The site on RuvC, a Holliday junction nuclease from Fuhrmanvirinae, posed a mixed chemical problem. A strand edge offered backbone hydrogen bonds, while the helices beside it presented aromatic and aliphatic side chains interspersed with charges. A minibinder had to pair with the strand and fit that uneven surface too. All structures and binding effects described here came from computation, with nothing measured.

Target sequence: MPILTMGIDQSLSCTGVVLHQVEDDGSRAVVYSETISTTKDPSKSPIADTIIRSKIIADKLLDIQICWQPDYVALENLSYGSVGSATRNLAVLFGVICTTMGLQDPNAVPPTTLKKFATGNGKATKKEVLEAIDREDPAFYNFLTKVTLKGGRHDLADAFWIAKWIENENRKKP

Starting binder, 67 residues: MVDLSKLSPEERERAIKEFEEAIKADPPLYKLVMSFGSGEQALVLASNGIPFIVRRENGEIVVELND

This is the structural model for those sequences.
Amino acid sequence: MPILTMGIDQSLSCTGVVLHQVEDDGSRAVVYSETISTTKDPSKSPIADTIIRSKIIADKLLDIQICWQPDYVALENLSYGSVGSATRNLAVLFGVICTTMGLQDPNAVPPTTLKKFATGNGKATKKEVLEAIDREDPAFYNFLTKVTLKGGRHDLADAFWIAKWIENENRKKP
Amino acid sequence: MVDLSKLSPEERERAIKEFEEAIKADPPLYKLVMSFGSGEQALVLASNGIPFIVRRENGEIVVELND
């Protein structure tokens, strides 16, 4: 049975999205990838800006979900530290995405777990996470080398591994 | 995956045009592509195995082969 997974590396400025498919014959491919960008509007209060940008991102993610109907959706989990507005903004974004996409109990991978999954090292650099794709999916790695850093190269790399992570989690089930 | 190096210029042009029409004929995909902002692009693998890069320029859909 084919398995289609959607990995989301969310942030207000640049959200990476990857749809990854495994066919019945075991062949694997990225079937869709996109970056979603928003910019801060200084004329709005910080919370209004965050809510508006979160809605824009979530609506686009819903459109992608409708297009491909993935079997599983996964996101990067929130990192619980004592940081201020950045953590609050990510929590708002996370909640708006999940409610918009109908994800009441979302599959969320902690950042260190993702890095360890991708590279074997929970403290891997962004470059190492990206480079690990070359062994797993050389065609997608080649595409990513043409994407600029501002265009979301690393955001797409993380999204790829999130999609692969949730695929692997569901291949373990009896 | 289709080996793009084996497509003639005419086959490449036909593949691009056919996929452009396929996007326009698929309302959810068309809506998604028309939502792209400046500098945004998507990699899309067509059902025939051909990888395309899709973006929007001057209000129009632009489709290229990913080779």

In the starting model, binder L43 and L45 in strand 1 paired through their backbones with target S33 and V31. The binder's helix 2 lay against target K60, D63, I64, C67 and W68, while binder L43 and I53 reached target F143. Each trial mutated the incumbent, the best design up to that point.

Carrying S35->A, the complex was predicted to be about as stable as the incumbent. This helix 2 residue hydrogen-bonded to target K60 through its backbone, which alanine did equally well, so the hydroxyl seemed dispensable. Nearby, binder L32 gained target D63, and binder V44 replaced L29 and L32 against target W68. Serine stayed.

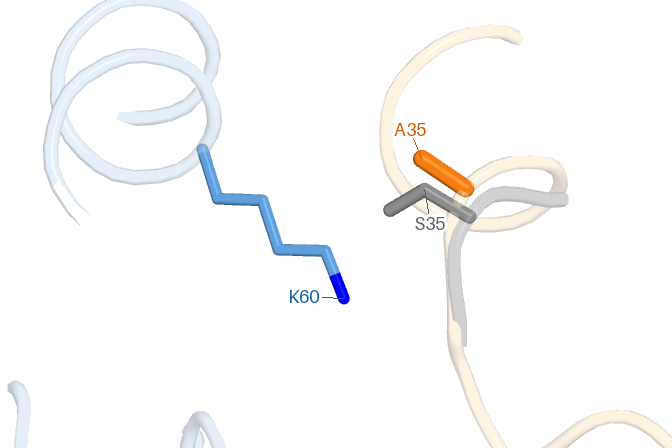
Binder S35->A beside target K60, with the old side chain gray, the new one orange and target residues blue. Only one of the repeated predictions is pictured each time, with dashes for its possible hydrogen bonds; a bond that most other predictions lack is treated as absent in the text.

In terms of predicted binding, P28->D was a step backward from the incumbent. Both residues rested on target C67 from helix 2, and target W68 again exchanged binder L29 and L32 for V44. The acid found no charged partner, but the contacts gave no clear reason for the loss. Proline was kept.

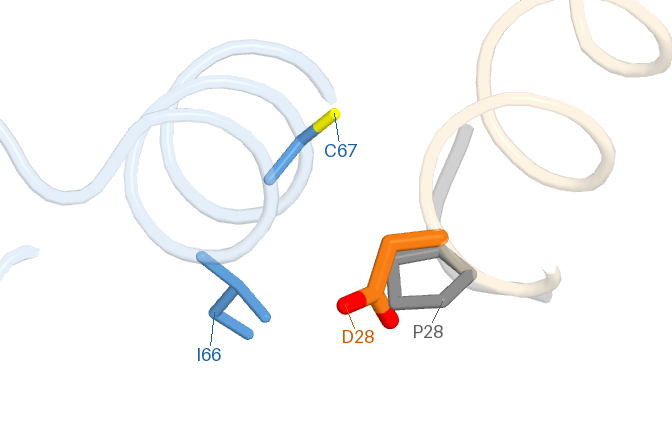
Binder P28->D with target I66 and C67.

For this binder, F36->H together with Q41->Y was predicted to hinder binding severely. Both positions were in loops, where F36 had leaned on target E34 and Q41 had only grazed target S33, E34, T35, F143 and V147. The variant could not be placed reliably on the target, so there were no new contacts to read. Neither mutation could be blamed alone, and both were dropped.

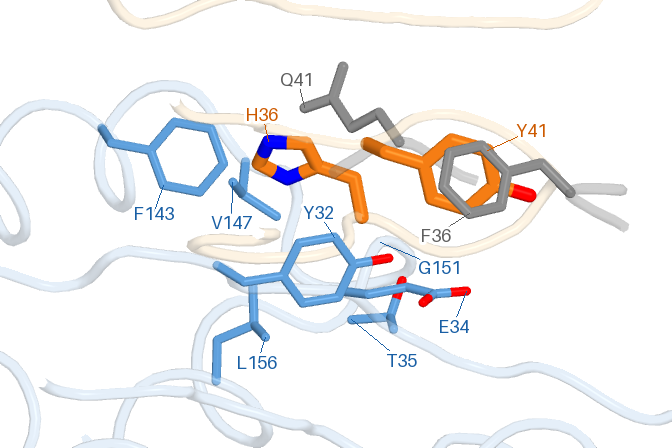
Binder F36->H and Q41->Y, laid onto the earlier design's pose, near target Y32, E34, T35, F143 and V147.

With the incumbent as the baseline, F36->L raised predicted affinity. Leucine lay against target E34 as phenylalanine had, and a smaller, more flexible hydrophobic group may have fitted there more easily. The rearrangement around target D63 and W68 matched that seen with S35->A, so it hardly explained the gain. This variant became the incumbent.

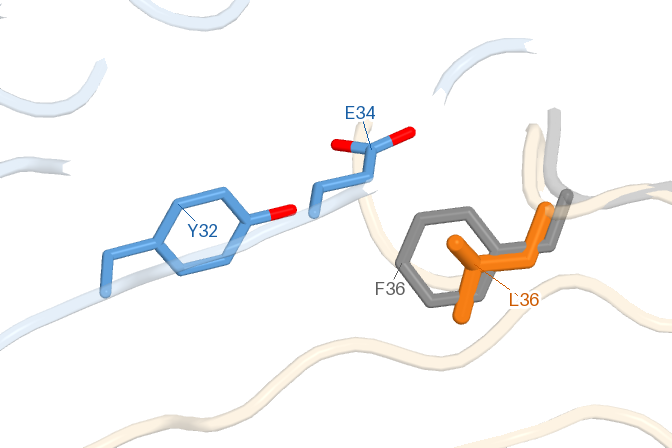
Binder F36->L with target Y32 and E34.

With L45->I, the modelled complex appeared far less stable than the incumbent. This strand 1 position kept both its backbone hydrogen bond and its packing with target V31, leaving the large drop unexplained by contacts. Isoleucine branches closer to the backbone, which may have been awkward between the paired strands. Leucine remained.

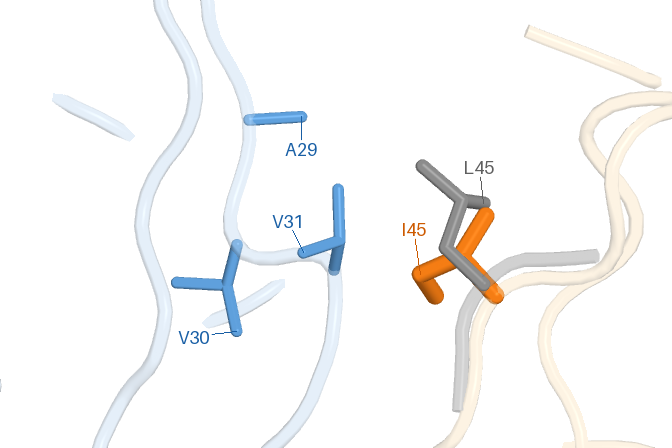
Binder L45->I alongside target A29, V30 and V31.

I53->D was a setback for predicted binding. In strand 2, isoleucine had packed against target F143. Aspartate still touched that ring and added a salt bridge to target K146, which also gained a hydrogen bond from binder N66. These exposed polar contacts probably could not repay the cost of putting a charge against an aromatic face, and the mutation was discarded.

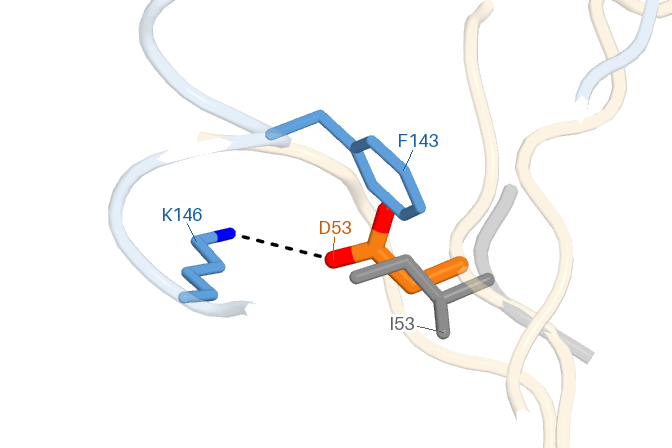
Binder I53->D with target F143 and K146.

V44->H was expected to hinder binding badly. From strand 1, valine and histidine both contacted target Y32 and W68, although binder N66 lost its contact with target F143 in the variant. A larger, polar ring plausibly fitted this aromatic patch less well than compact valine, which also favors strand structure. Valine was retained.

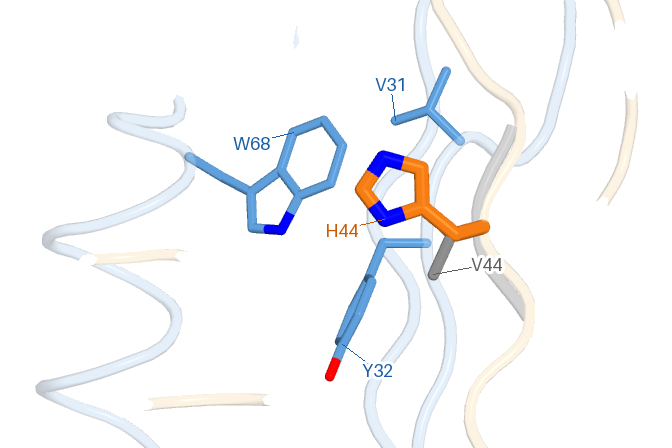
Binder V44->H among target V31, Y32 and W68.

Relative to the incumbent, L43->V lowered computed affinity. The backbone hydrogen bond from strand 1 to target S33 survived, as did packing on target F143, but the shorter side chain no longer reached target F140. That suggested a hydrophobic pocket left underfilled, and the mutation was not adopted.

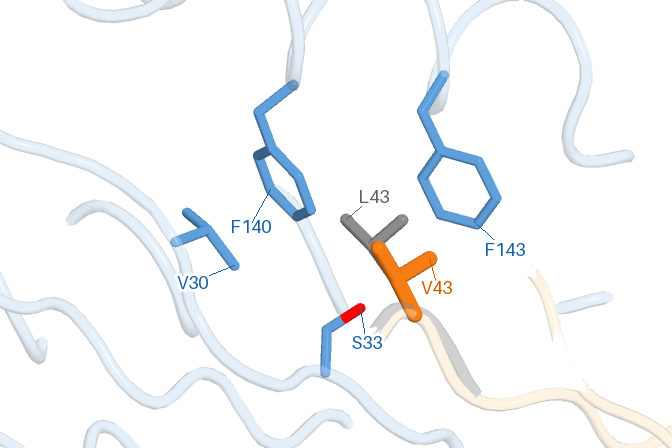
Binder L43->V with target V30, S33, F140 and F143.

Carrying L29->E, the complex was modelled as much less stable than the incumbent. Both side chains merely brushed target C67 from helix 2, and elsewhere binder V44 lost target W68. So faint a direct contact explained little. The charge may have been unwelcome at the edge of a hydrophobic patch, or leucine may have supported the binder's own fold. Leucine stayed.

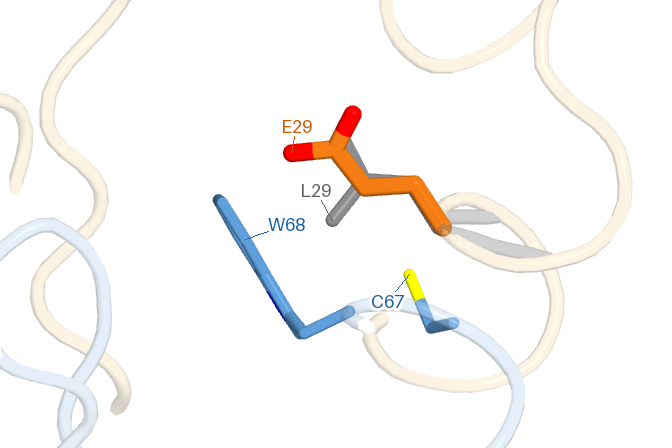
Binder L29->E near target C67 and W68.

For predicted binding, K31->Y was a step down from the incumbent. The helix 2 lysine had both packed against target D63 and formed a salt bridge with it. Tyrosine preserved only the packing, so the missing charge pair was the likely cost. Lysine was kept.

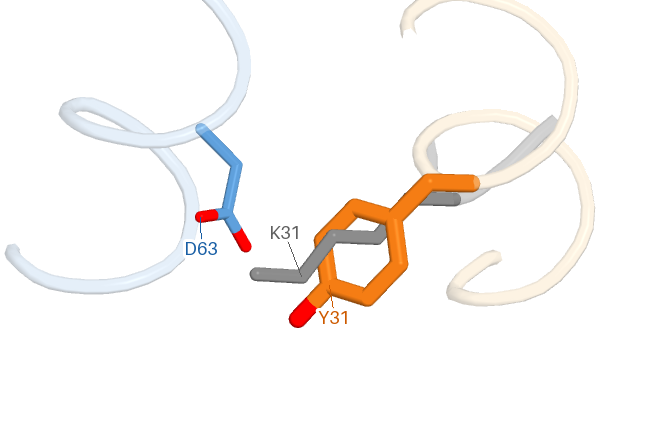
Binder K31->Y beside target D63.

L32->V helped binding in the prediction. From helix 2, leucine had contacted target Y32, D63, I64 and C67, and valine held the same set except that W68 replaced C67. Binder L29 also returned to target W68, while binder V44 left it and binder N66 left target F143. A shorter hydrophobic side chain may have let the helix settle more comfortably while still filling the space. The variant became the incumbent, carrying L36 and V32.

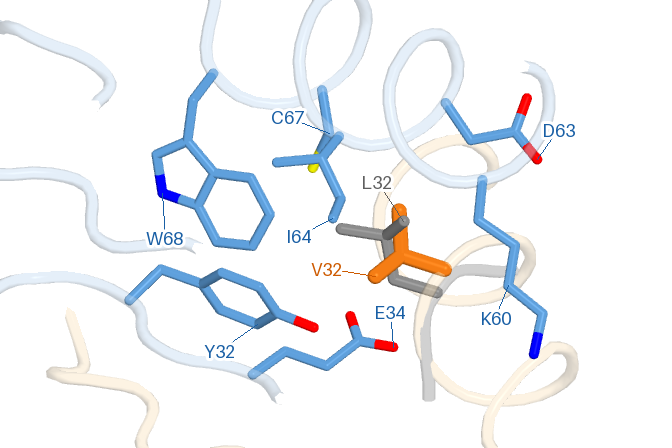
Binder L32->V among target Y32, D63, I64, C67 and W68.

Against that baseline, Q41->A with L43->Y raised predicted affinity. Tyrosine kept the strand bond to target S33 and the packing on F140 and F143, and extended to target V30 and A139. In the loop, alanine made only glancing contacts, as glutamine had. Binder M1 picked up target A139, binder I53 reached target K146, and binder E40 traded its salt bridge with target K60 for a hydrogen bond to target S37. Fuller occupation of the pocket would agree with the L43->V result, but neither mutation was tested alone. Both were carried forward.

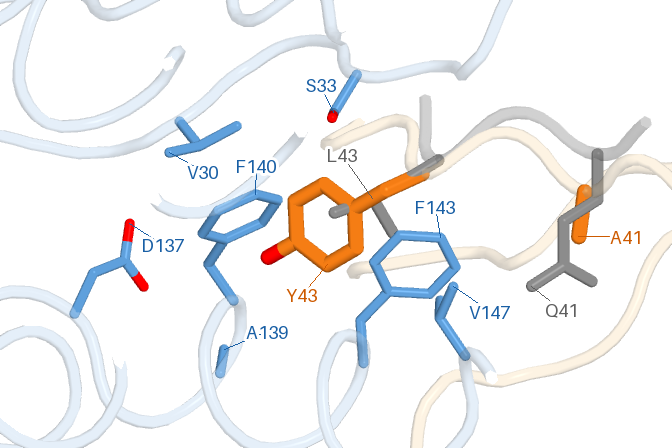
Binder Q41->A and L43->Y with target V30, S33, A139, F140 and F143.

With K31->A and Y43->E, the predicted complex appeared far less stable than the incumbent. No dependable binding pose emerged. The pair removed the lysine that had bridged to target D63 and put an acid where tyrosine had packed against target V30, A139, F140 and F143. Either could have been damaging, and their shares could not be separated. Neither was kept.

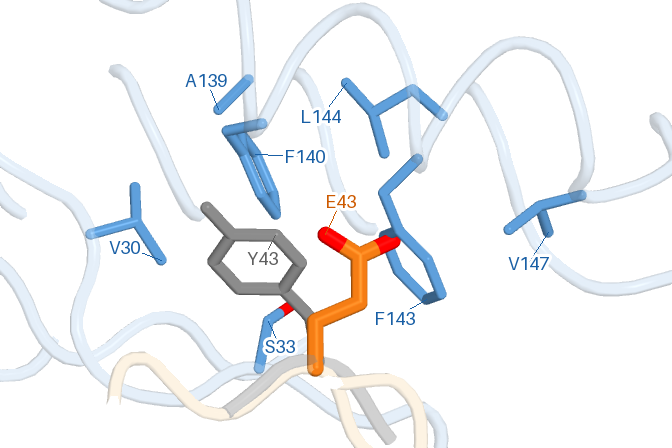
Binder Y43->E, laid onto the earlier design's pose, near target V30, S33, A139, F140 and F143.

In terms of computed binding, V32->G was a large step backward. In the incumbent, valine sat against target Y32, D63, I64 and C67, whereas glycine scarcely reached target Y32 and E34. Binder L29 lost target C67 and binder S35 lost its bond to target K60. Binder A41 gained target F143 and binder E40 moved away from the like charge of target E34, but these did not compensate. Glycine probably left a cavity and loosened helix 2, so the benefit of a smaller residue had a limit. Valine remained.

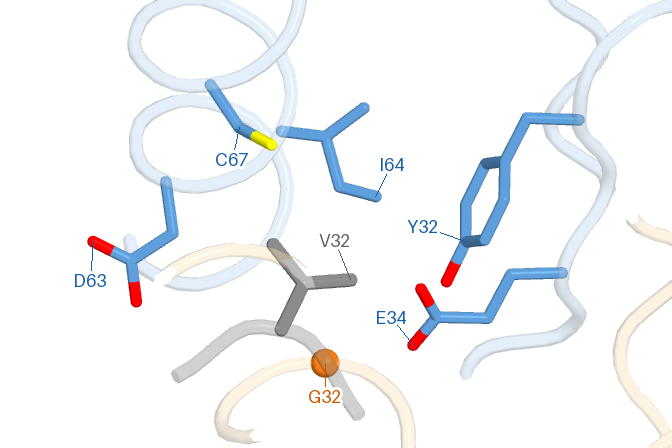
Binder V32->G with target Y32, E34, D63, I64 and C67.

On this incumbent, P28->D was predicted to be roughly binding-neutral. Aspartate again took over proline's contact with target C67. The same mutation had hurt the starting design, so its effect seemed to depend on the surrounding residues, though the contacts did not show how. Proline stayed.

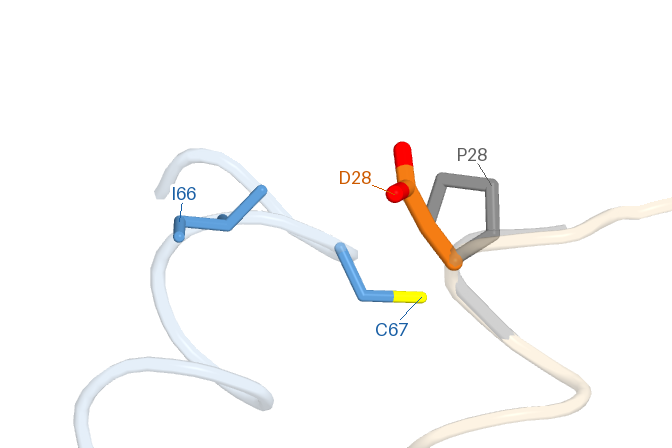
Binder P28->D next to target I66 and C67.

The best design overall carried L32->V, F36->L, Q41->A and L43->Y. It was predicted to bind far better than the start, with a confidently modelled interface.

Final binder: MVDLSKLSPEERERAIKEFEEAIKADPPLYKVVMSLGSGEAAYVLASNGIPFIVRRENGEIVVELND

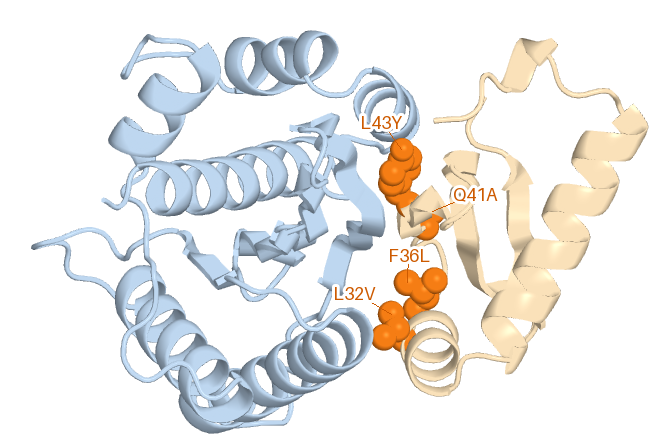
The whole final complex, with the target pale blue, the binder pale orange and side chains that differ from the start as orange spheres.

The predictions favored a binder that paired its strand with target V31 and S33 and placed well-sized hydrophobic groups on either side. Binder position 43 wanted a large side chain against target F140 and F143, with tyrosine doing best when accompanied by A41. Binder position 32 wanted a compact hydrophobe against target Y32 and I64, with valine ahead of leucine and glycine far behind. Elsewhere on the binder, the preferred residues were leucine at 29, 36 and 45, valine at 44, isoleucine at 53, and lysine at 31 to pair with target D63.

The models argued against acids at binder positions 29 and 53, even where one made a salt bridge, and against histidine at 44, valine at 43 and isoleucine at 45. The pairs H36 with Y41 and A31 with E43 were also strongly disfavored. Binder position 35 tolerated alanine, while aspartate at 28 was at best neutral.